# Reading a Nanobody Interface on a Nucleotidyltransferase Domain

The most distinctive residue of this site is a glutamate, second from the end of the target chain and held between two valines. It puts a negative charge in a greasy setting, so a binder here has to satisfy both characters at once. The target is the polymerase beta nucleotidyltransferase domain-containing protein from Candidatus Methanofastidiosa, and the chain shown may be one domain of it. The binder is a nanobody, a single antibody domain that makes most of its contacts through three loops, CDR1 to CDR3.

Everything said here about structure or binding is computed, not measured, and whether any of these designs really binds is unknown.

Target sequence: MSDPLIDKFQKEAVPIIIKEFKPNRLILFGSRIKGNVRADSDIDVILISPFFENIKSVNRMSIFLKKVPFKKHIDYLCYTNEEFNIIQEESGIIQSALKNSLDVEV

Starting nanobody sequence: QVQLVESGGGLVQAEGSLRLSCLVSGDIFDPYVLGWYRQAPGKQREFVARIYSDGDTRYADSVRGRFTISKDNSKKTLYLQMGSLQPEDTAVYYCRLYFYRTYWGQGTQVTVSS

This is the structural model for those sequences.
């Protein structure tokens, strides 16, 4: 029915993400969303939030990891709305990810 | 076992006002996010407004200054006060709740005549 790691992420990480970043969008993608799941597969995450507007992109992952403790491996892509509007038009990798993604409506 | 029931929709003249209500039933006392979305005929459902558990609010640009979201935790009710209504606001309005997962109401129709 549901993926146990996705369920754990939604119960443990998403409430913290909402509190700390108040995101406009939180998008899960990658093999776990496509259904080709191994037990050791990571969760791939796109986080879109105005929180990052004055934060250089190189610093965003460390800020996220300090604020959101989660025991499993999570791959993060952190954007502002303006940045994401641009990259979803310009990046084939992002476009491919979005074809089979889960938008967590936060 | 969570249900969201919207009410307060109807037909209203342009520049008029409506207040939508959403009653939350079930064992949820302080959801992380409550919100309103809307869907006009032939269009995708779009964000309107949300309120977080700490009381912070966010609005779509198209409704900012005209709509006000609020909640009453004692009545388990979410509100949307809609003012300066225009025909473009015509849509089915959906109540939405996030508490570990997303819950949706069945919607209430708002029709704004010119």

Residues are numbered sequentially along each chain as shown, not by an antibody scheme.

The glutamate is the target's Glu105, between Val104 and Val106. Beside it lie a helical face with Gln10, Lys11, Val14, Pro15 and Ile18, and a loop with Lys22 and Pro23. In the starting model, the binder's Tyr32, Val33 and Tyr52 cover Pro15, Ile18 and Lys22, while its Asp54 and Asp56 form salt bridges with Lys22. From CDR3, Arg96 pairs with Glu105, Tyr98 rests against Val14, Ile18 and Val104, and Tyr100 lies on Lys11 and Pro15.

Each candidate below carries one mutation and is compared with the template, the best design so far.

## Arg50→Leu

For Arg50→Leu, predicted binding to the target is steady, and the template stays as it is. Arg50 sits in the binder's CDR2, where its side chain hydrogen-bonds to the backbone of the target's Val106 and lies against that residue. Leu50 makes no lasting contact. Leucine cannot form the hydrogen bond, so the level result suggests that this bond contributes little on its own.

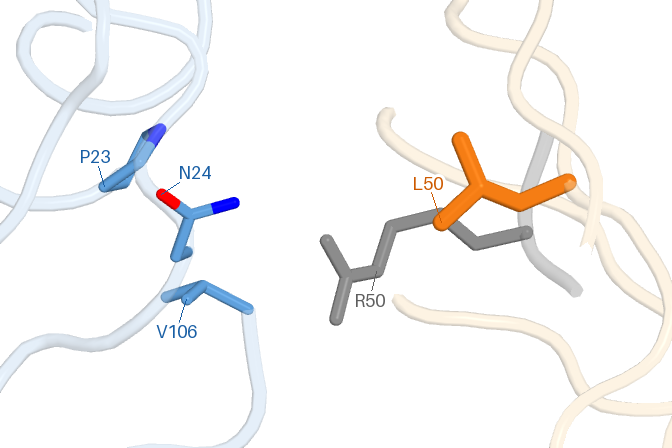
Arg50→Leu in close-up, with the old side chain gray, the new one orange, and the target's Pro23, Asn24 and Val106 blue. Only one of the repeated predictions is pictured each time, with dashes for its possible hydrogen bonds; the text counts only contacts that most of the models share.

## Arg50→Tyr

It is Arg50→Tyr whose consequences are reported here: predicted binding worsens, and the template is kept. The same Arg50 contacts with the target's Val106 are at stake, but the model cannot place Tyr50 reliably against the target. Since leucine is tolerated here, losing the arginine is probably not the whole problem; the bulky aromatic ring may simply suit this spot poorly.

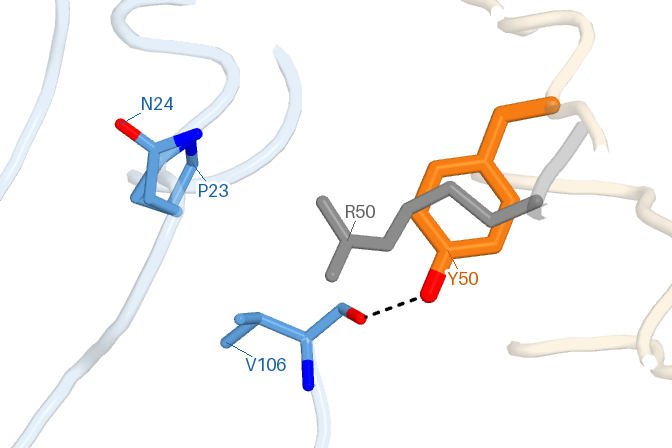
Arg50→Tyr in close-up, with the target's Pro23, Asn24 and Val106.

## Arg58→Lys

Following Arg58→Lys, the target is predicted to be bound worse than by the template, which therefore stays. Arg58, also in CDR2, only grazes the target's Lys22, Asn24 and Pro50. Lys58 has no dependable position in the model. Both side chains are positively charged, so charge does not separate them, and such light contacts leave the decline largely unexplained.

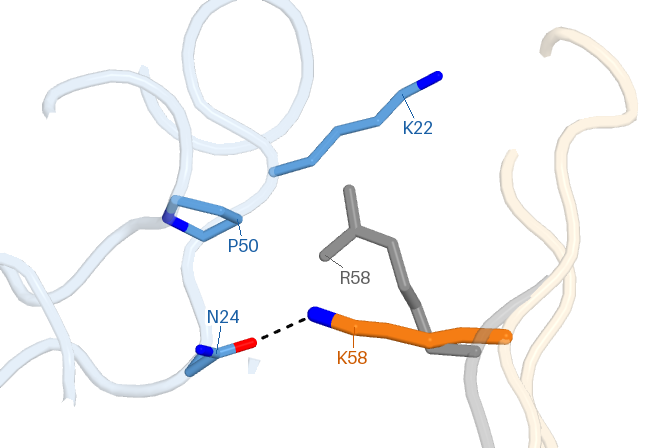
Arg58→Lys in close-up, with the target's Lys22, Asn24 and Pro50.

## Phe99→Tyr

Phe99→Tyr is annotated as probably a better binder, according to the prediction, and it becomes the new template. Residue 99 lies in CDR3, yet neither the phenylalanine nor the tyrosine keeps a steady contact with the target. The mutation adds a polar hydroxyl to an aromatic ring, but the contacts do not show why that should help.

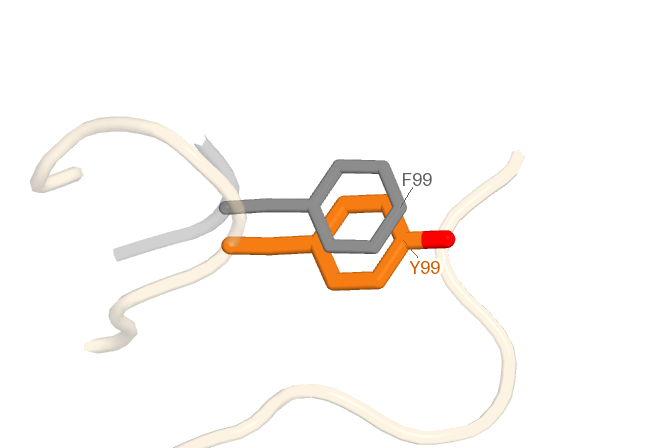
Phe99→Tyr in close-up, with no target residue near enough to be drawn.

## Tyr100→Ser

With Tyr100→Ser, this binder is predicted to grip the target worse, so the template, now carrying Tyr99, is unchanged. Tyr100 in CDR3 lies across the target's Lys11 and Pro15. Ser100 still touches Lys11 but no longer reaches Pro15. Serine is much smaller and has no ring, so the lost surface contact is a plausible cause.

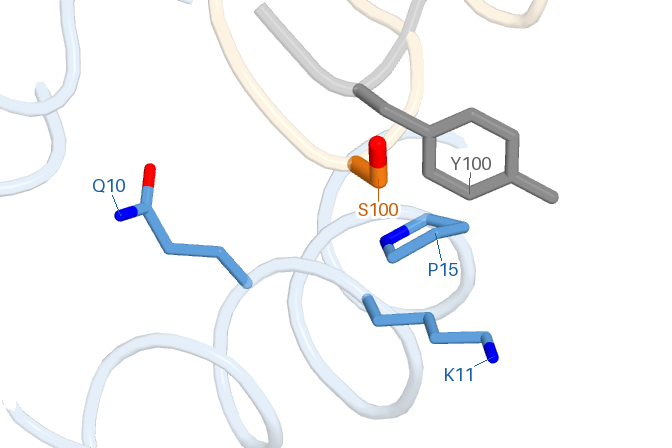
Tyr100→Ser in close-up, with the target's Gln10, Lys11 and Pro15.

## Tyr98→Asn

For Tyr98→Asn, predicted binding to the target is far lower, and the mutation is not carried forward. Tyr98 sits in CDR3 against four nonpolar target residues: Val14, Ile18, Val104 and Val106. Asn98 finds no reliable place among them. Asparagine is small and polar, which probably makes it a poor substitute for an aromatic ring in such greasy surroundings.

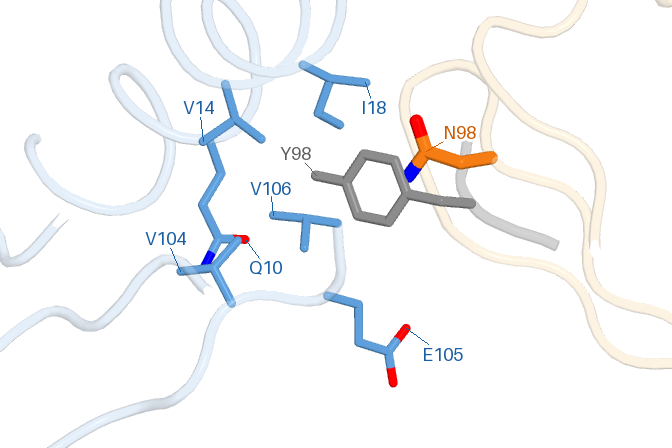
Tyr98→Asn in close-up, with the target's Gln10, Val14, Ile18, Val104, Glu105 and Val106.

## Tyr100→Asp

It is Tyr100→Asp whose consequences are reported here: predicted binding improves by a large margin, and Asp100 enters the template. The tyrosine's contacts with the target's Lys11 and Pro15 give way to a light touch on Gln10 and Lys11. Elsewhere, the binder's Tyr98 gains a side-chain hydrogen bond to the backbone of Gln10, and its Trp104 now rests on Glu105. Asp56 loses its close packing against Lys22, and Arg58 comes near that same positive charge. Aspartate's negative charge probably suits the neighborhood of Lys11, something neither tyrosine nor serine can offer.

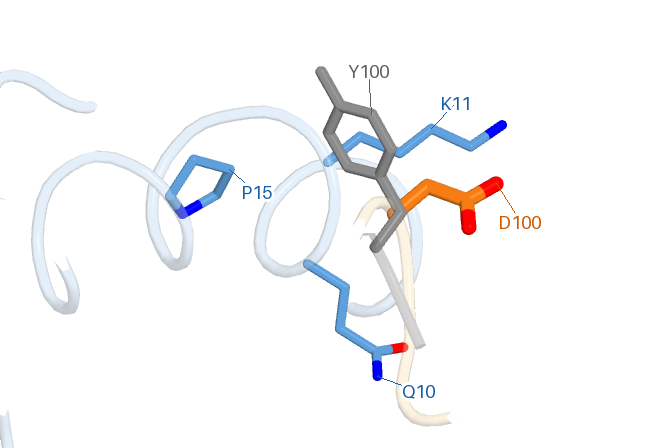
Tyr100→Asp in close-up, with the target's Gln10, Lys11 and Pro15.

## Tyr98→Ser

Following Tyr98→Ser, the target is predicted to be bound far worse than by the template, which stays in place. Tyr98 now combines its hydrogen bond to the backbone of the target's Gln10 with contacts to Val14, Ile18, Val104 and Val106. Ser98 cannot be positioned with any confidence. Serine keeps a hydroxyl but loses the ring, so polarity alone is probably not enough here.

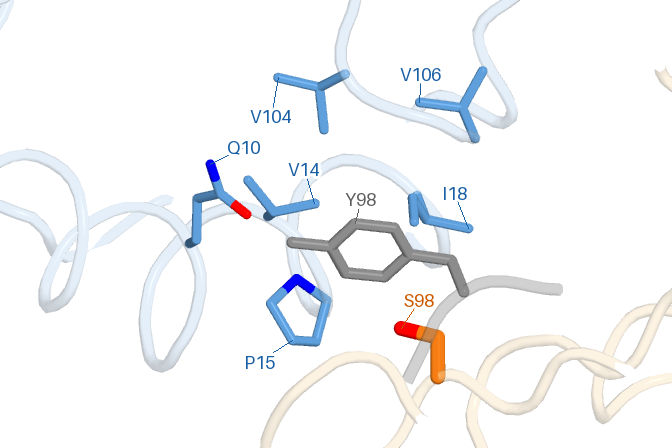
Tyr98→Ser in close-up, with the target's Gln10, Val14, Pro15, Ile18, Val104 and Val106.

## Arg96→Ser

Arg96→Ser is annotated as probably a neutral change, again by prediction, and the template is retained. In CDR3, the side chain of Arg96 hydrogen-bonds to the backbone of the target's Glu105 and Val106 and lies against Glu105. Ser96 holds no steady contact. Meanwhile the binder's Val33 reaches Val106, and its Tyr37 touches Glu105 and hydrogen-bonds to the backbone of Val106. Hydrogen bonds from Thr102 and Trp104 disappear. The gains may offset the losses.

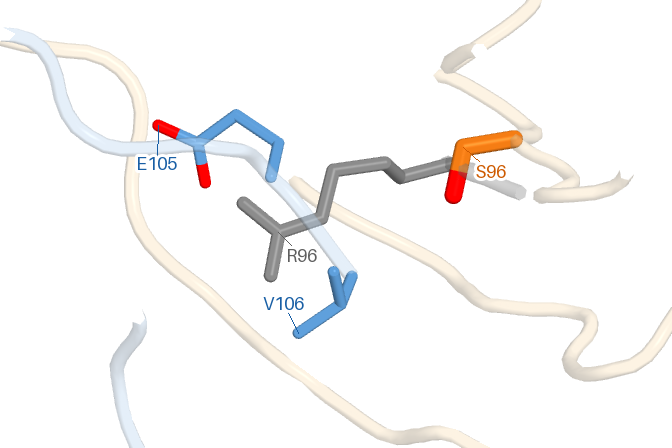
Arg96→Ser in close-up, with the target's Glu105 and Val106.

## Arg101→Leu

With Arg101→Leu, this binder is predicted to grip the target far worse, and the template does not change. Arg101, in CDR3, has only a slight contact with the target's Gln10, while Leu101 has no trustworthy placement. Leucine brings a nonpolar side chain where a polar one stood, which may be unfavorable, but so small a contact does not explain so large a drop.

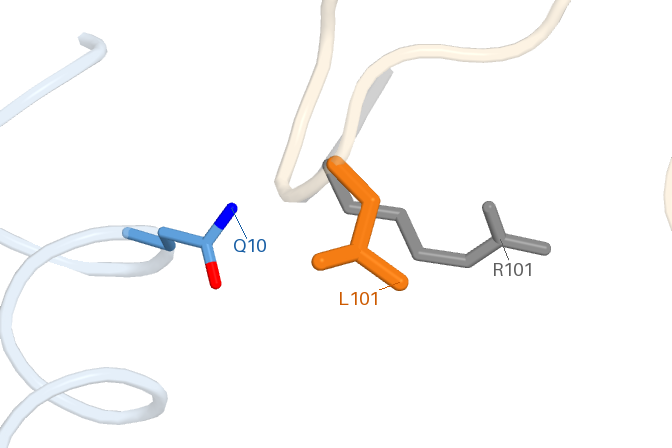
Arg101→Leu in close-up, with the candidate laid onto the earlier design's pose and the target's Gln10 drawn.

## Tyr98→Lys

For Tyr98→Lys, predicted binding to the target is far lower, so Tyr98 remains in the template. Of the tyrosine's contacts, Lys98 keeps only the one with the target's Ile18. Arg96 also loses its hydrogen bond to the backbone of Glu105, and Thr102 exchanges its backbone hydrogen bonds for one to the Glu105 side chain. A charged, non-aromatic chain is probably ill suited to this cluster of nonpolar residues.

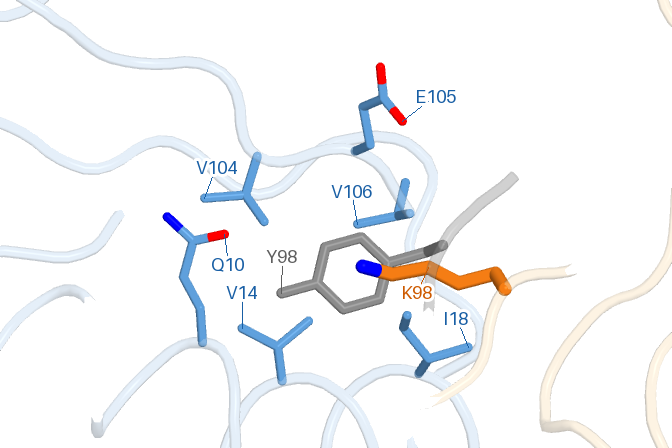
Tyr98→Lys in close-up, with the target's Gln10, Val14, Ile18, Val104, Glu105 and Val106.

## Arg96→Tyr

It is Arg96→Tyr whose consequences are reported here: predicted binding improves, and Tyr96 joins the template. Arg96 lies against the target's Glu105 and hydrogen-bonds to the backbone of Glu105 and Val106. Tyr96 covers both residues and keeps a hydrogen bond to the backbone of Val106. Val33 and Tyr37 gain contacts with Val106 and Glu105, while hydrogen bonds from Thr102 and Trp104 are lost. A likely reason for the gain is that tyrosine pairs an aromatic surface for the valine with a polar group, whereas serine has only the latter.

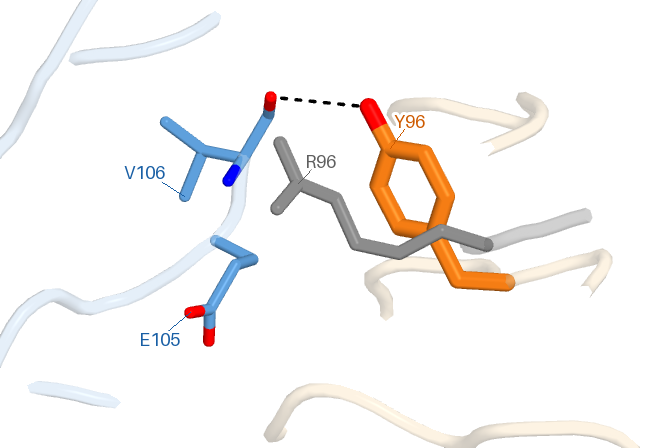
Arg96→Tyr in close-up, with the target's Glu105 and Val106.

## Thr102→Tyr

Following Thr102→Tyr, the target is predicted to be bound far worse than by the template, which is kept. Thr102 is a small CDR3 residue that lies against the target's Glu105 and hydrogen-bonds to its backbone. The model gives Tyr102 no settled position. The larger side chain is probably too big for a place that threonine fills neatly.

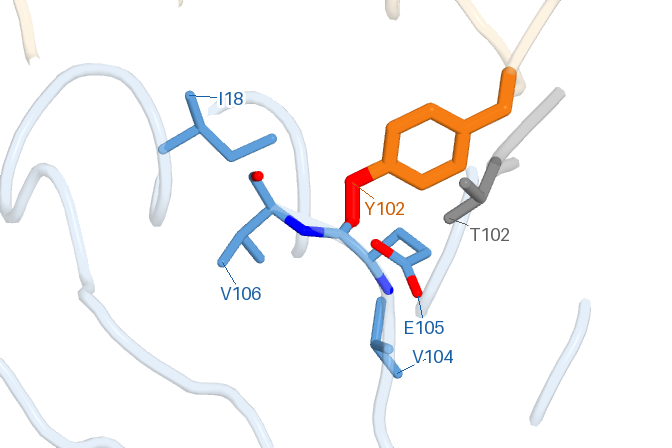
Thr102→Tyr in close-up, with the target's Ile18, Val104, Glu105 and Val106.

## Arg101→Gln

Arg101→Gln is annotated as probably a neutral change, as far as the prediction goes, and Arg101 stays in the template. Both side chains brush lightly against the target's Gln10. Glutamine is polar but uncharged, so a positive charge seems unnecessary here. Set beside the poor leucine result, this hints that polarity matters more.

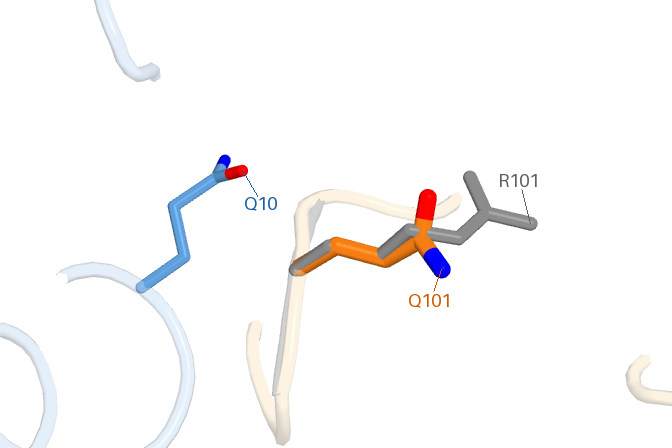
Arg101→Gln in close-up, with the target's Gln10.

## Arg58→Lys, on the current template

With Arg58→Lys, this binder is predicted to grip the target about the same, and the template keeps its arginine. Arg58 only skims the target's Lys22, whereas Lys58 hydrogen-bonds to the backbone of Lys22 and to Asn24. Those bonds may be offset by placing another positive charge beside Lys22. The same mutation looked worse on the earlier template, which lacked Tyr96, Tyr99 and Asp100; which of these accounts for the difference is not known.

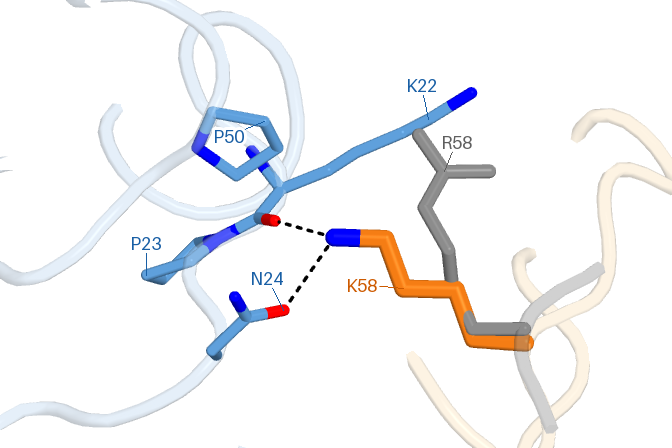
Arg58→Lys in close-up on the current template, with the target's Lys22, Pro23, Asn24 and Pro50.

## Tyr98→Leu

For Tyr98→Leu, predicted binding to the target is far lower, and the template stands. Tyr98 touches the target's Gln10, Val14, Ile18 and Val106 and hydrogen-bonds to the backbone of Gln10. Leu98 has no well-defined place in the model. Leucine is nonpolar but has neither ring nor hydroxyl, so greasiness alone probably does not meet the need.

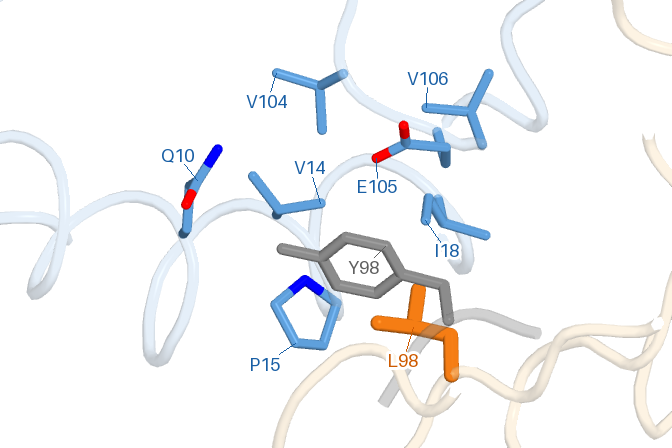
Tyr98→Leu in close-up, with the target's Gln10, Val14, Pro15, Ile18, Val104, Glu105 and Val106.

## The final design

The best design carries Arg96→Tyr/Phe99→Tyr/Tyr100→Asp, and its predicted binding is far better than that of the starting nanobody.

Final nanobody sequence: QVQLVESGGGLVQAEGSLRLSCLVSGDIFDPYVLGWYRQAPGKQREFVARIYSDGDTRYADSVRGRFTISKDNSKKTLYLQMGSLQPEDTAVYYCYLYYDRTYWGQGTQVTVSS

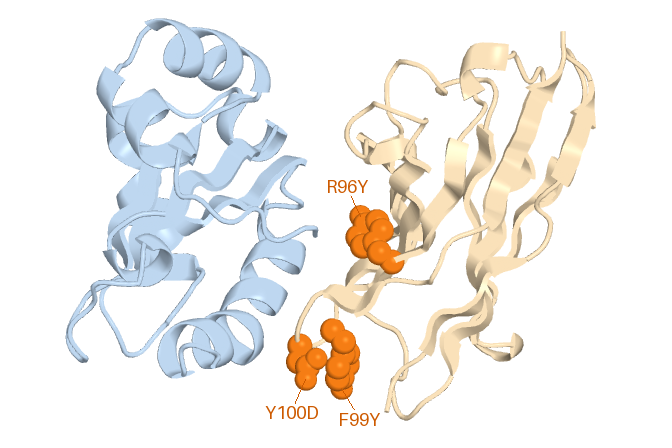
The whole final complex, with the target pale blue, the binder pale orange, and the side chains that differ from the start shown as orange spheres.

## What this target wants from a binder

The predictions favor a CDR3 that brings aromatic, polar and acidic side chains to different parts of the site. Position 98 is the clearest anchor. Tyrosine there meets the nonpolar patch of Val14, Ile18 and Val106 and also hydrogen-bonds to the backbone of Gln10. Asparagine, serine, lysine and leucine all fare far worse, so neither polarity nor greasiness alone appears to be enough.

Position 100, near the target's Lys11, favors aspartate over tyrosine, and tyrosine over serine, which points to a useful negative charge. Position 96 favors tyrosine beside Glu105 and Val106, while arginine and serine rank about level. Position 102 favors the small, polar threonine and is a place to avoid bulk. At position 101, arginine and glutamine are both acceptable but leucine is not, so a polar side chain is the safer choice. Tyrosine is also preferred to phenylalanine at position 99, for reasons the contacts do not reveal.

CDR2 gives a looser lesson. Position 50 tolerates arginine or leucine but not tyrosine. At position 58, arginine is the safer choice, because the lysine result depends on the rest of the design. Asp54 and Asp56 form salt bridges with the target's Lys22, and Tyr32, Val33 and Tyr52 cover Pro15, Ile18, Lys22 and Val106. None of these five was varied, so keeping them is sensible on their contacts, not a tested rule.